The starting design is an 80-residue minibinder that sits along the edge of a β-sheet in its target, a transport-associated OB type 1 domain-containing protein from Campylobacterales. The structures and binding effects described here may be plausible, but they are computed and have not been measured.

Target sequence: MNILKGDIVSIKESDSLMLVFMEVEGHIFNSLLLENSDENRLEVGMDVHLIFKETEVTLATTDSIVSERNSFVSKITHIENGKVLANIRLDFLGHDINALITKGALHGLKCKVGDEFQWIVKASEVTLQTL

Starting binder sequence: STLIIKPIRLFNGVPLTVNFLFREDGTATFTIYDKDKKTGKPIEIAKRTVRGLTQDDVFFNDRKINEMVFKEYQEWAAAQ

A model of the two together, with the target as the first chain:
Amino acid sequence: MNILKGDIVSIKESDSLMLVFMEVEGHIFNSLLLENSDENRLEVGMDVHLIFKETEVTLATTDSIVSERNSFVSKITHIENGKVLANIRLDFLGHDINALITKGALHGLKCKVGDEFQWIVKASEVTLQTL
Amino acid sequence: STLIIKPIRLFNGVPLTVNFLFREDGTATFTIYDKDKKTGKPIEIAKRTVRGLTQDDVFFNDRKINEMVFKEYQEWAAAQ
Repeated sequence: MNILKGDIVSIKESDSLMLVFMEVEGHIFNSLLLENSDENRLEVGMDVHLIFKETEVTLATTDSIVSERNSFVSKITHIENGKVLANIRLDFLGHDINALITKGALHGLKCKVGDEFQWIVKASEVTLQTL
Repeated sequence: STLIIKPIRLFNGVPLTVNFLFREDGTATFTIYDKDKKTGKPIEIAKRTVRGLTQDDVFFNDRKINEMVFKEYQEWAAAQ
């Protein structure tokens, strides 16, 4: 599980959707959630953990144009091969980001330790935990 | 108490949001939200208070969480 700490800087609501914008180390992340009327609502200024699975992290070359706004360039620090899957670790401003991909995907990326890649997480795959 | 807000996708492809409120007394309340297709407004599918649900379950036990949420969705749908 990947965990980052940030604070809510903006919330945009439309229909039943709530797009929550968070700042993490000077970078903007978002999470797409359904709007709710629970009295334990998210508010601007709250500190939160952003939580997302390693399997929901996509890698792309730094010059790729992607539709996902949660995209950040980081250096690969580790590649660990398993039987079916490979774990790729990146350094995001001193935080470990893990991407768990198939070995076929690893081969296709032709990535190595020291390379810079975009790592991408869909806003719809980001869980929030209030602090 | 701790609040976890988790986006969940059921087998029907519809995105849901589930709020998990963990209390000091060892109970957890989960509230399932969906979007009303006619109005576009949020609707509450279910709200349940249980014992034995942990934060680790929410983060690491997708099968348990999906089974729990799907059961509530089916019961709600049958009552419509």

The binder's first strand pairs with the target, its Leu3 and Ile5 making backbone hydrogen bonds to target Thr130 and Leu128. Its other strands lie mainly against the target stretch from Leu33 to Asp38. From the binder's helices, Phe59 and Phe60 rest on target Ile51 and Met1, and Asp62 forms a salt bridge with target Lys53. This design is the first running best.

## Variant 1: I4V

Binder Ile4, in the first strand, rests against target Gln129, and I4V shortens it by a methyl group. Predicted affinity is much lower, so isoleucine stays.

Valine still touches Gln129, but binder Lys6 and Pro7 lose contact with target Thr127 and Leu33, respectively. The extra bulk may help seat the whole strand, although the local contact hardly explains so large a drop.

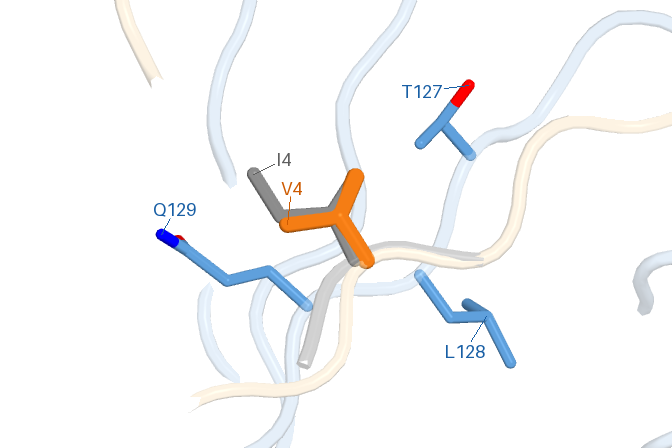
I4V, with the old side chain in gray, the new one in orange, and target Thr127, Leu128 and Gln129 in blue. These views use one predicted model apiece and draw its polar contacts as dashes; only those that persist from model to model count as bonds in the text.

## Variant 2: P7N

Further along that strand, P7N replaces a proline lying against target Leu33 and Ser124 through Thr127. The swap is predicted to boost binding and joins the running best.

Asn7 hydrogen-bonds to the backbone of target Leu32 and Ser124, while binder Leu21 gains contact with target Asn40. Proline cannot donate a hydrogen bond, so an amide probably suits these exposed backbone groups better.

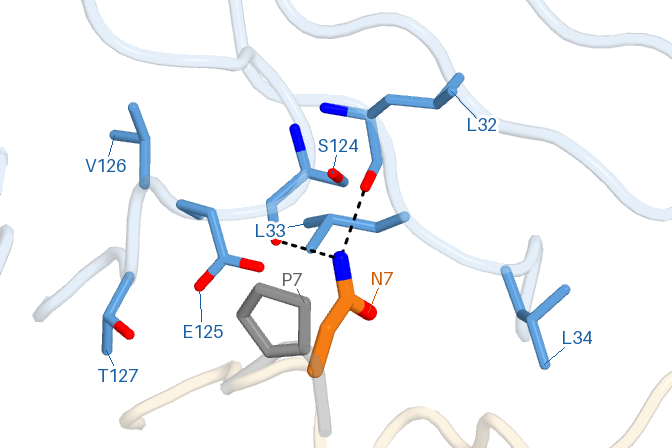
P7N among target Leu32 to Leu34 and Ser124 to Thr127.

## Variant 3: I5V

I5V trims binder Ile5, whose side chain meets target Leu33 and Leu42. This variant ranks higher and becomes the running best.

Valine keeps both contacts and the backbone pairing with target Leu128, and binder Leu3 shifts from target Asn40 to Arg41. A smaller side chain that still favors a strand may settle more comfortably against the two leucines.

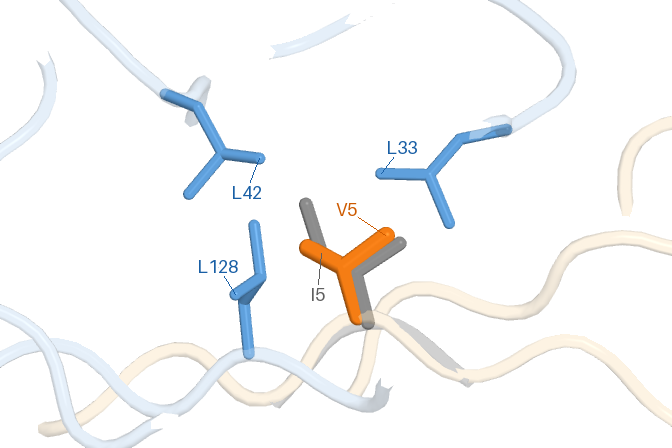
I5V beside target Leu33, Leu42 and Leu128.

## Variant 4: F60R

In the binder's first helix, Phe60 leans on target Met1, and F60R exchanges its ring for a long, charged side chain. The swap is predicted to be harmless, but brings no gain and is not kept.

Arginine also reaches Met1, and binder Phe59 now joins it. The carbon stem of arginine can plausibly stand in for the ring.

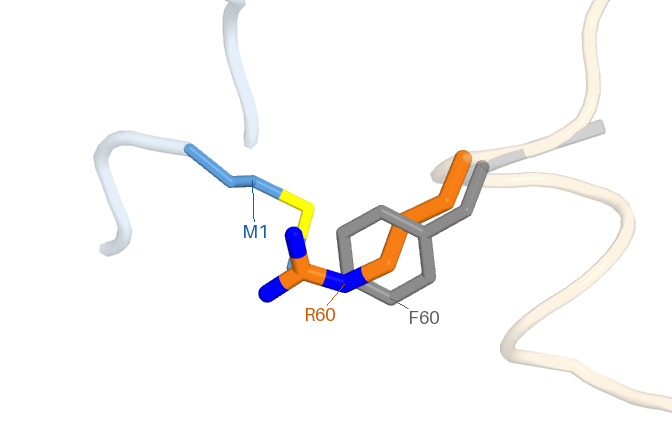
F60R next to target Met1.

## Variant 5: F59L

The neighboring binder residue, Phe59, touches target Ile51 and Gln129 in the running best. With F59L, predicted affinity is about the same, and phenylalanine is retained.

Leucine holds on to Ile51 and gives up Gln129, which suggests that a hydrophobic contact with Ile51 is enough here.

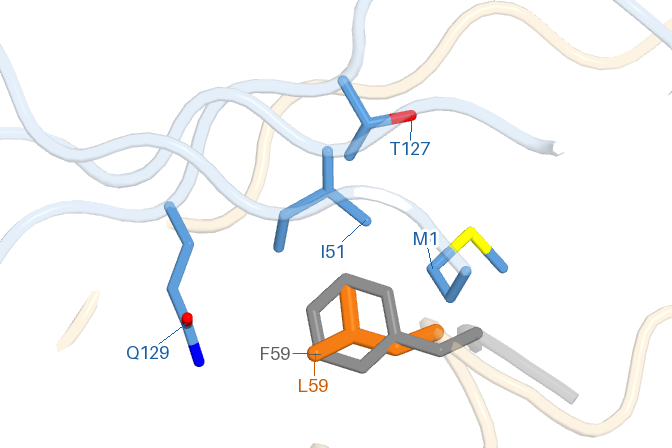
F59L with target Met1, Ile51, Thr127 and Gln129.

## Variant 6: K6L

Binder Lys6 lies against target Thr127 on the paired strands, and K6L makes it branched and nonpolar. This is predicted to diminish binding, so the swap is dropped.

Leucine touches the same threonine, leaving the result unexplained by contacts. Lysine's charge or flexibility may suit these polar surroundings better.

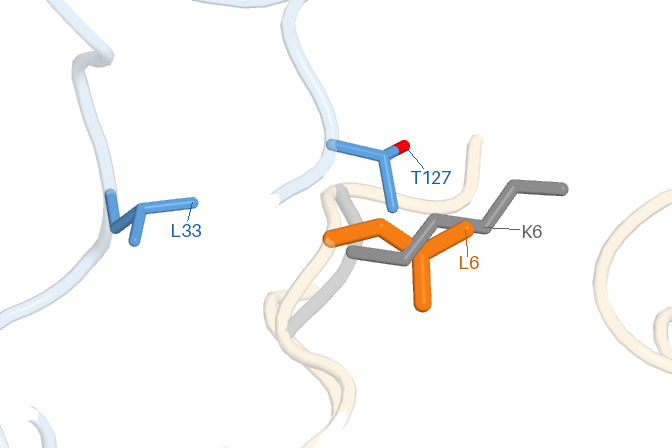
K6L near target Leu33 and Thr127.

## Variant 7: D34M/P42S

D34M/P42S changes two binder residues: Asp34 in the third strand, which only grazes target Leu34, and Pro42 in the fourth, which rests on target Ser16 and Glu35. The pair is predicted to be helpful, and both swaps enter the running best.

Ser42 keeps the proline's contacts and adds a hydrogen bond to the backbone of target Glu35, while binder Met34 remains peripheral. Binder Asn19 and Thr31 also gain hydrogen bonds to target Asn36 and Asp38. A closer polar fit along this loop is a likely reason, though neither swap is made alone here.

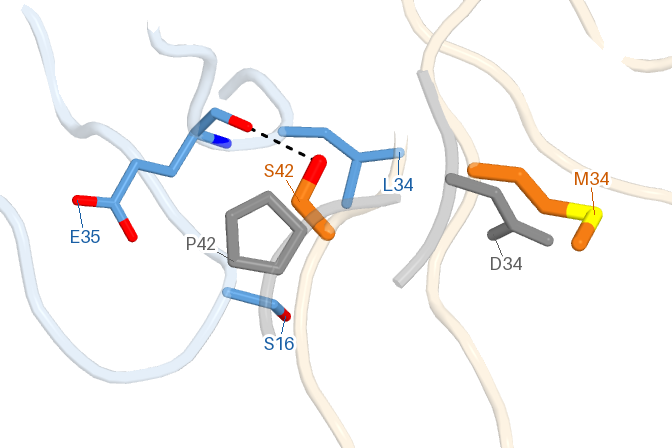
D34M/P42S alongside target Ser16, Leu34 and Glu35.

## Variant 8: F59L

F59L returns on the updated running best, where binder Phe59 still meets target Ile51 and Gln129. The variant ranks about level and is set aside.

Leucine again keeps only Ile51, supporting the idea that the aromatic ring is optional.

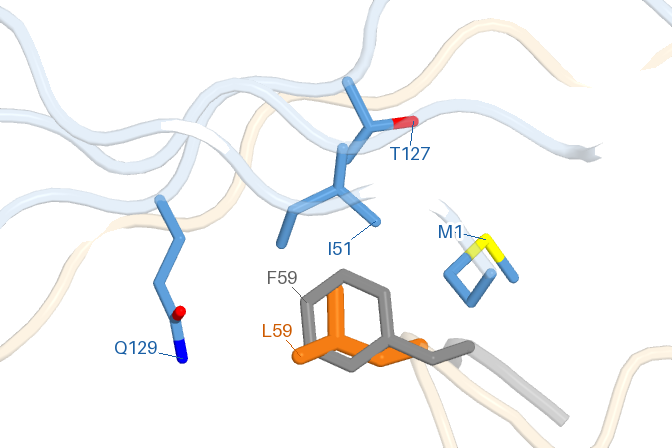
F59L amid target Met1, Ile51, Thr127 and Gln129.

## Variant 9: T17M

Thr17, in the binder's second strand, sits against target Leu33 and Leu34 and hydrogen-bonds to the latter's backbone. T17M leaves predicted affinity essentially unchanged, and threonine stays.

Methionine touches both leucines without making that bond, and binder Asn19 and Thr31 lose their hydrogen bonds too. New ones from the backbone of binder Gly40 and Ser42 to target Ser16 may compensate.

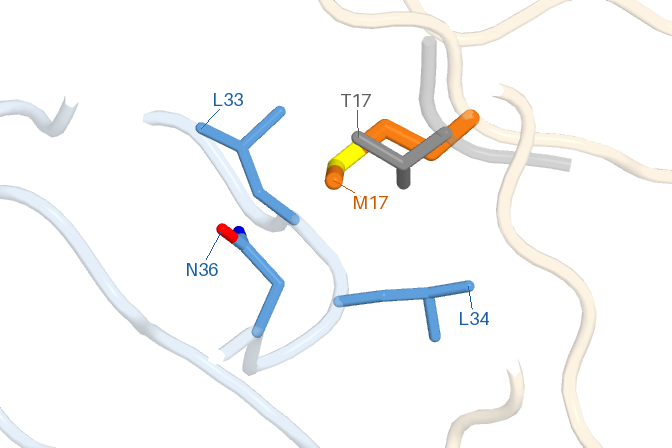
T17M facing target Leu33, Leu34 and Asn36.

## Variant 10: L3K/F60I

Binder Leu3 nestles against target Arg41, Leu42 and Thr130, while binder Phe60 covers target Met1. Changing both in L3K/F60I gives a variant that ranks lower, and neither swap is kept.

Lys3 preserves the strand pairing and adds a salt bridge to target Glu35 and a hydrogen bond to the backbone of target Asn40. Binder Ile60, however, has no lasting contact with the target. The cost could come from placing a charge beside target Leu42, from releasing Met1, or from both. Added polar contacts do not guarantee a net gain.

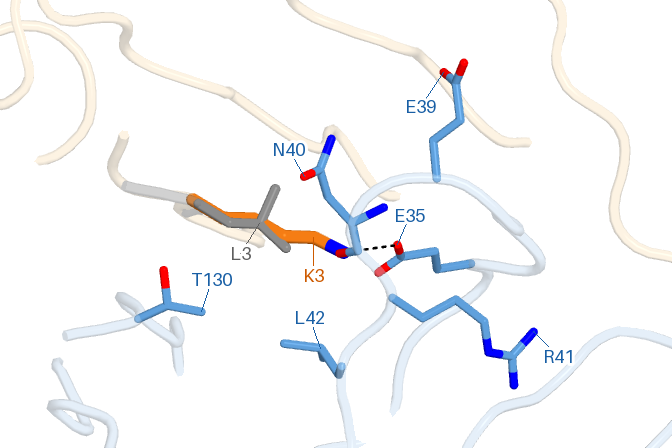
L3K with target Glu35, Glu39 to Leu42, and Thr130.

## Variant 11: L3H

L3H alters only binder Leu3, putting a polar ring where it meets target Arg41, Leu42 and Thr130. The swap is predicted to be harmful, and leucine remains.

Histidine keeps its contacts with Thr130 but trades Arg41 and Leu42 for target Asn40. Since the backbone pairing survives, poorer hydrophobic packing is a reasonable explanation.

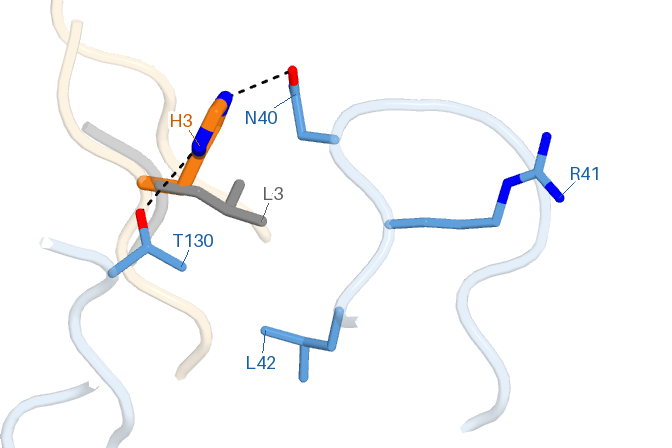
L3H beside target Asn40, Arg41, Leu42 and Thr130.

## Variant 12: T2I/F59L

T2I/F59L changes binder Thr2, which merely brushes target Gln129 and Thr130 from the first strand, along with Phe59, which lies on target Ile51 and Gln129. Predicted affinity hardly moves, so the running best stands.

Ile2 is as marginal as the threonine was, and Leu59 again touches Ile51. Extra hydrophobic surface probably offers little where a side chain scarcely reaches the target.

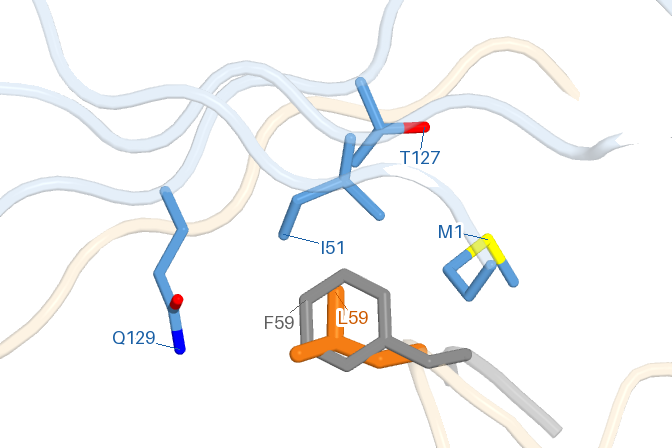
The F59L swap near target Met1, Ile51, Thr127 and Gln129.

## Variant 13: T17I/F60M

T17I/F60M replaces binder Thr17, with its hydrogen bond and packing at target Leu33 and Leu34, and binder Phe60, the partner of target Met1. The variant ranks far lower and is discarded.

Ile17 touches both leucines but lacks the hydrogen bond, and Met60 finds no stable partner. Losing that bond is tolerated in T17M, so it is unlikely to be the whole cause. Isoleucine's rigid branch may fit worse than flexible methionine, or the lost Met1 contact may matter; this pair cannot separate the two.

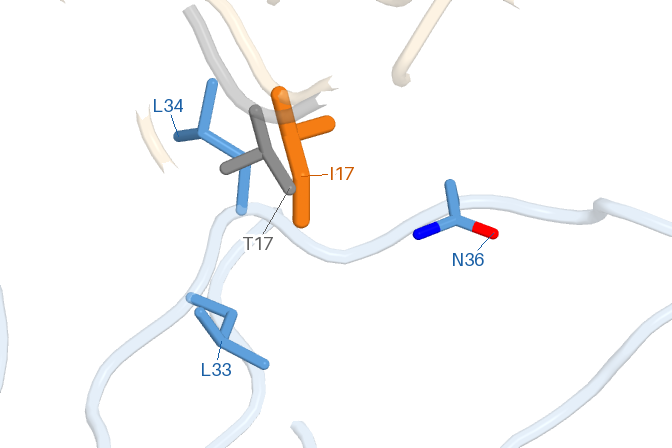
T17I against target Leu33, Leu34 and Asn36.

## Variant 14: M34K

Binder Met34 only skims target Leu34, and M34K gives it a positive charge. The swap is predicted to be neutral and is not carried forward.

Lysine makes the same glancing contact, and nothing else shifts. This tolerance hints that P42S matters more in the earlier pair, without proving it.

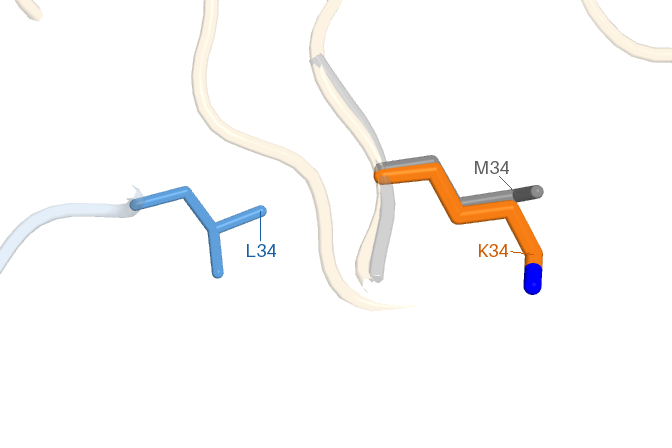
M34K next to target Leu34.

## Variant 15: Y33S

In the binder's third strand, Tyr33 lies over target Leu34 and Asn36 and hydrogen-bonds to target Asp38. Removing its ring with Y33S is predicted to be harmless, though the running best keeps tyrosine.

Serine retains only the Leu34 contact. The ring's polar contacts may be worth little because water can satisfy the same groups.

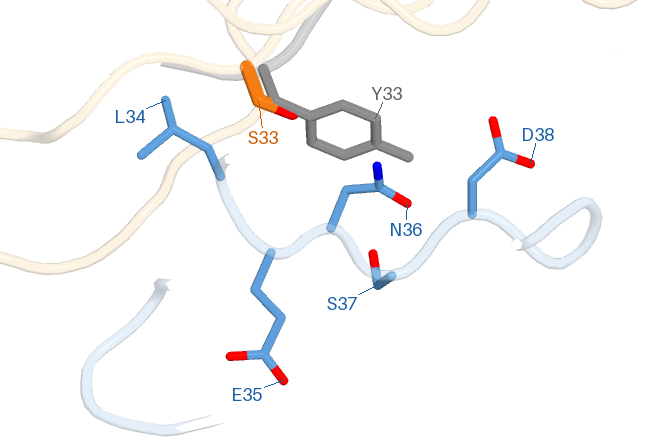
Y33S along the target stretch from Leu34 to Asp38.

## Variant 16: N7V

N7V puts a nonpolar side chain in place of binder Asn7, which hydrogen-bonds to the backbone of target Leu32 and Ser124. Predicted affinity is lower, so asparagine stays.

Valine loses both bonds and makes only faint contact, even as binder Arg9 gains polar contacts with target Ser124 and Glu125. Together with P7N, this suggests that the site rewards hydrogen bonding over nonpolar bulk.

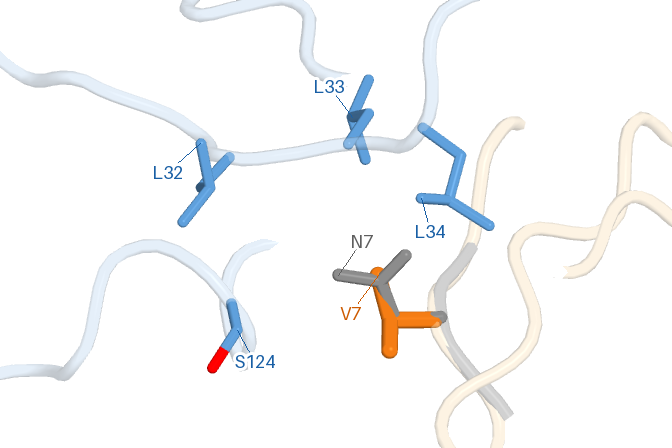
N7V among target Leu32, Leu33, Leu34 and Ser124.

## Variant 17: K47M

Lys47, in the binder's fourth strand, forms a salt bridge with target Asp38, and K47M removes its charge. The variant ranks about the same, leaving the running best unchanged.

Methionine makes no persistent contact with the target. The bridge probably contributes little, as is common for charge pairs on a protein surface.

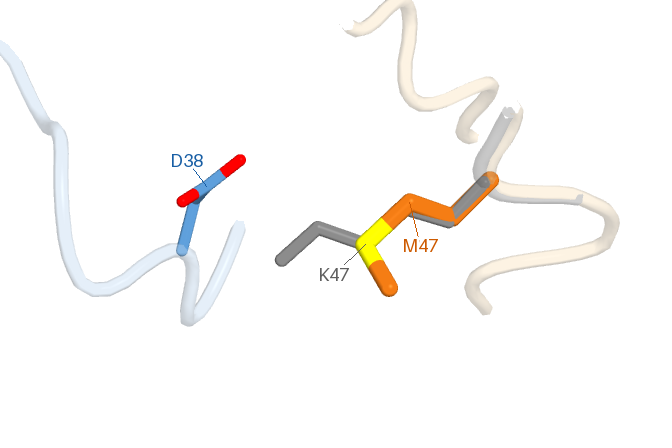
K47M near target Asp38.

## The overall best

The best design is variant 7, which carries I5V/P7N/D34M/P42S. It ranks far higher than the starting design, and its interface is predicted with confidence.

Final binder sequence: STLIVKNIRLFNGVPLTVNFLFREDGTATFTIYMKDKKTGKSIEIAKRTVRGLTQDDVFFNDRKINEMVFKEYQEWAAAQ

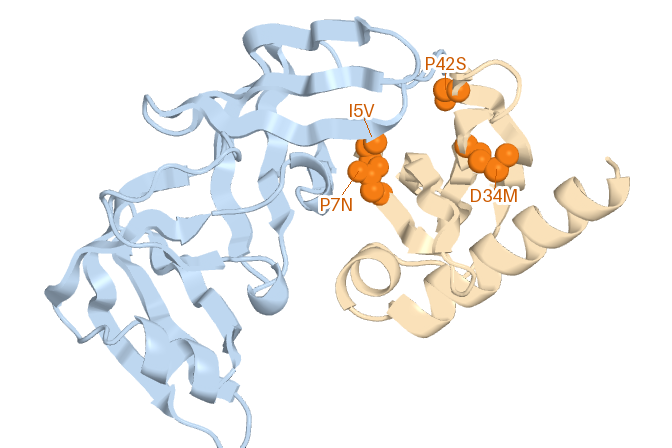
The whole final complex, with the target in pale blue, the binder in pale orange, and side chains that differ from the start as orange spheres.

## What this target wants

The predictions favor a binder whose first strand pairs with target Leu128 and Thr130 and carries closely fitted side chains. On that strand they prefer leucine at position 3 against target Arg41 and Leu42, isoleucine at 4 against target Gln129, and the smaller valine at 5 against target Leu33 and Leu42. Lysine is favored over leucine at 6, and position 7 does best with asparagine bonded to the target's backbone.

Elsewhere on the binder, serine at 42 appears to suit the loop at target Glu35, though its evidence comes from a paired swap. Position 59 accepts phenylalanine or leucine against target Ile51, and position 60 accepts phenylalanine or arginine, both of which reach target Met1. Position 17 takes threonine or methionine, while positions 2, 33, 34 and 47 tolerate the swaps tried.

The predictions argue against shortening binder Ile4, putting histidine at 3 or leucine at 6, and placing proline or valine at 7. They also disfavor L3K/F60I and especially T17I/F60M, each of which alters a contact with the target's leucines while giving up Met1.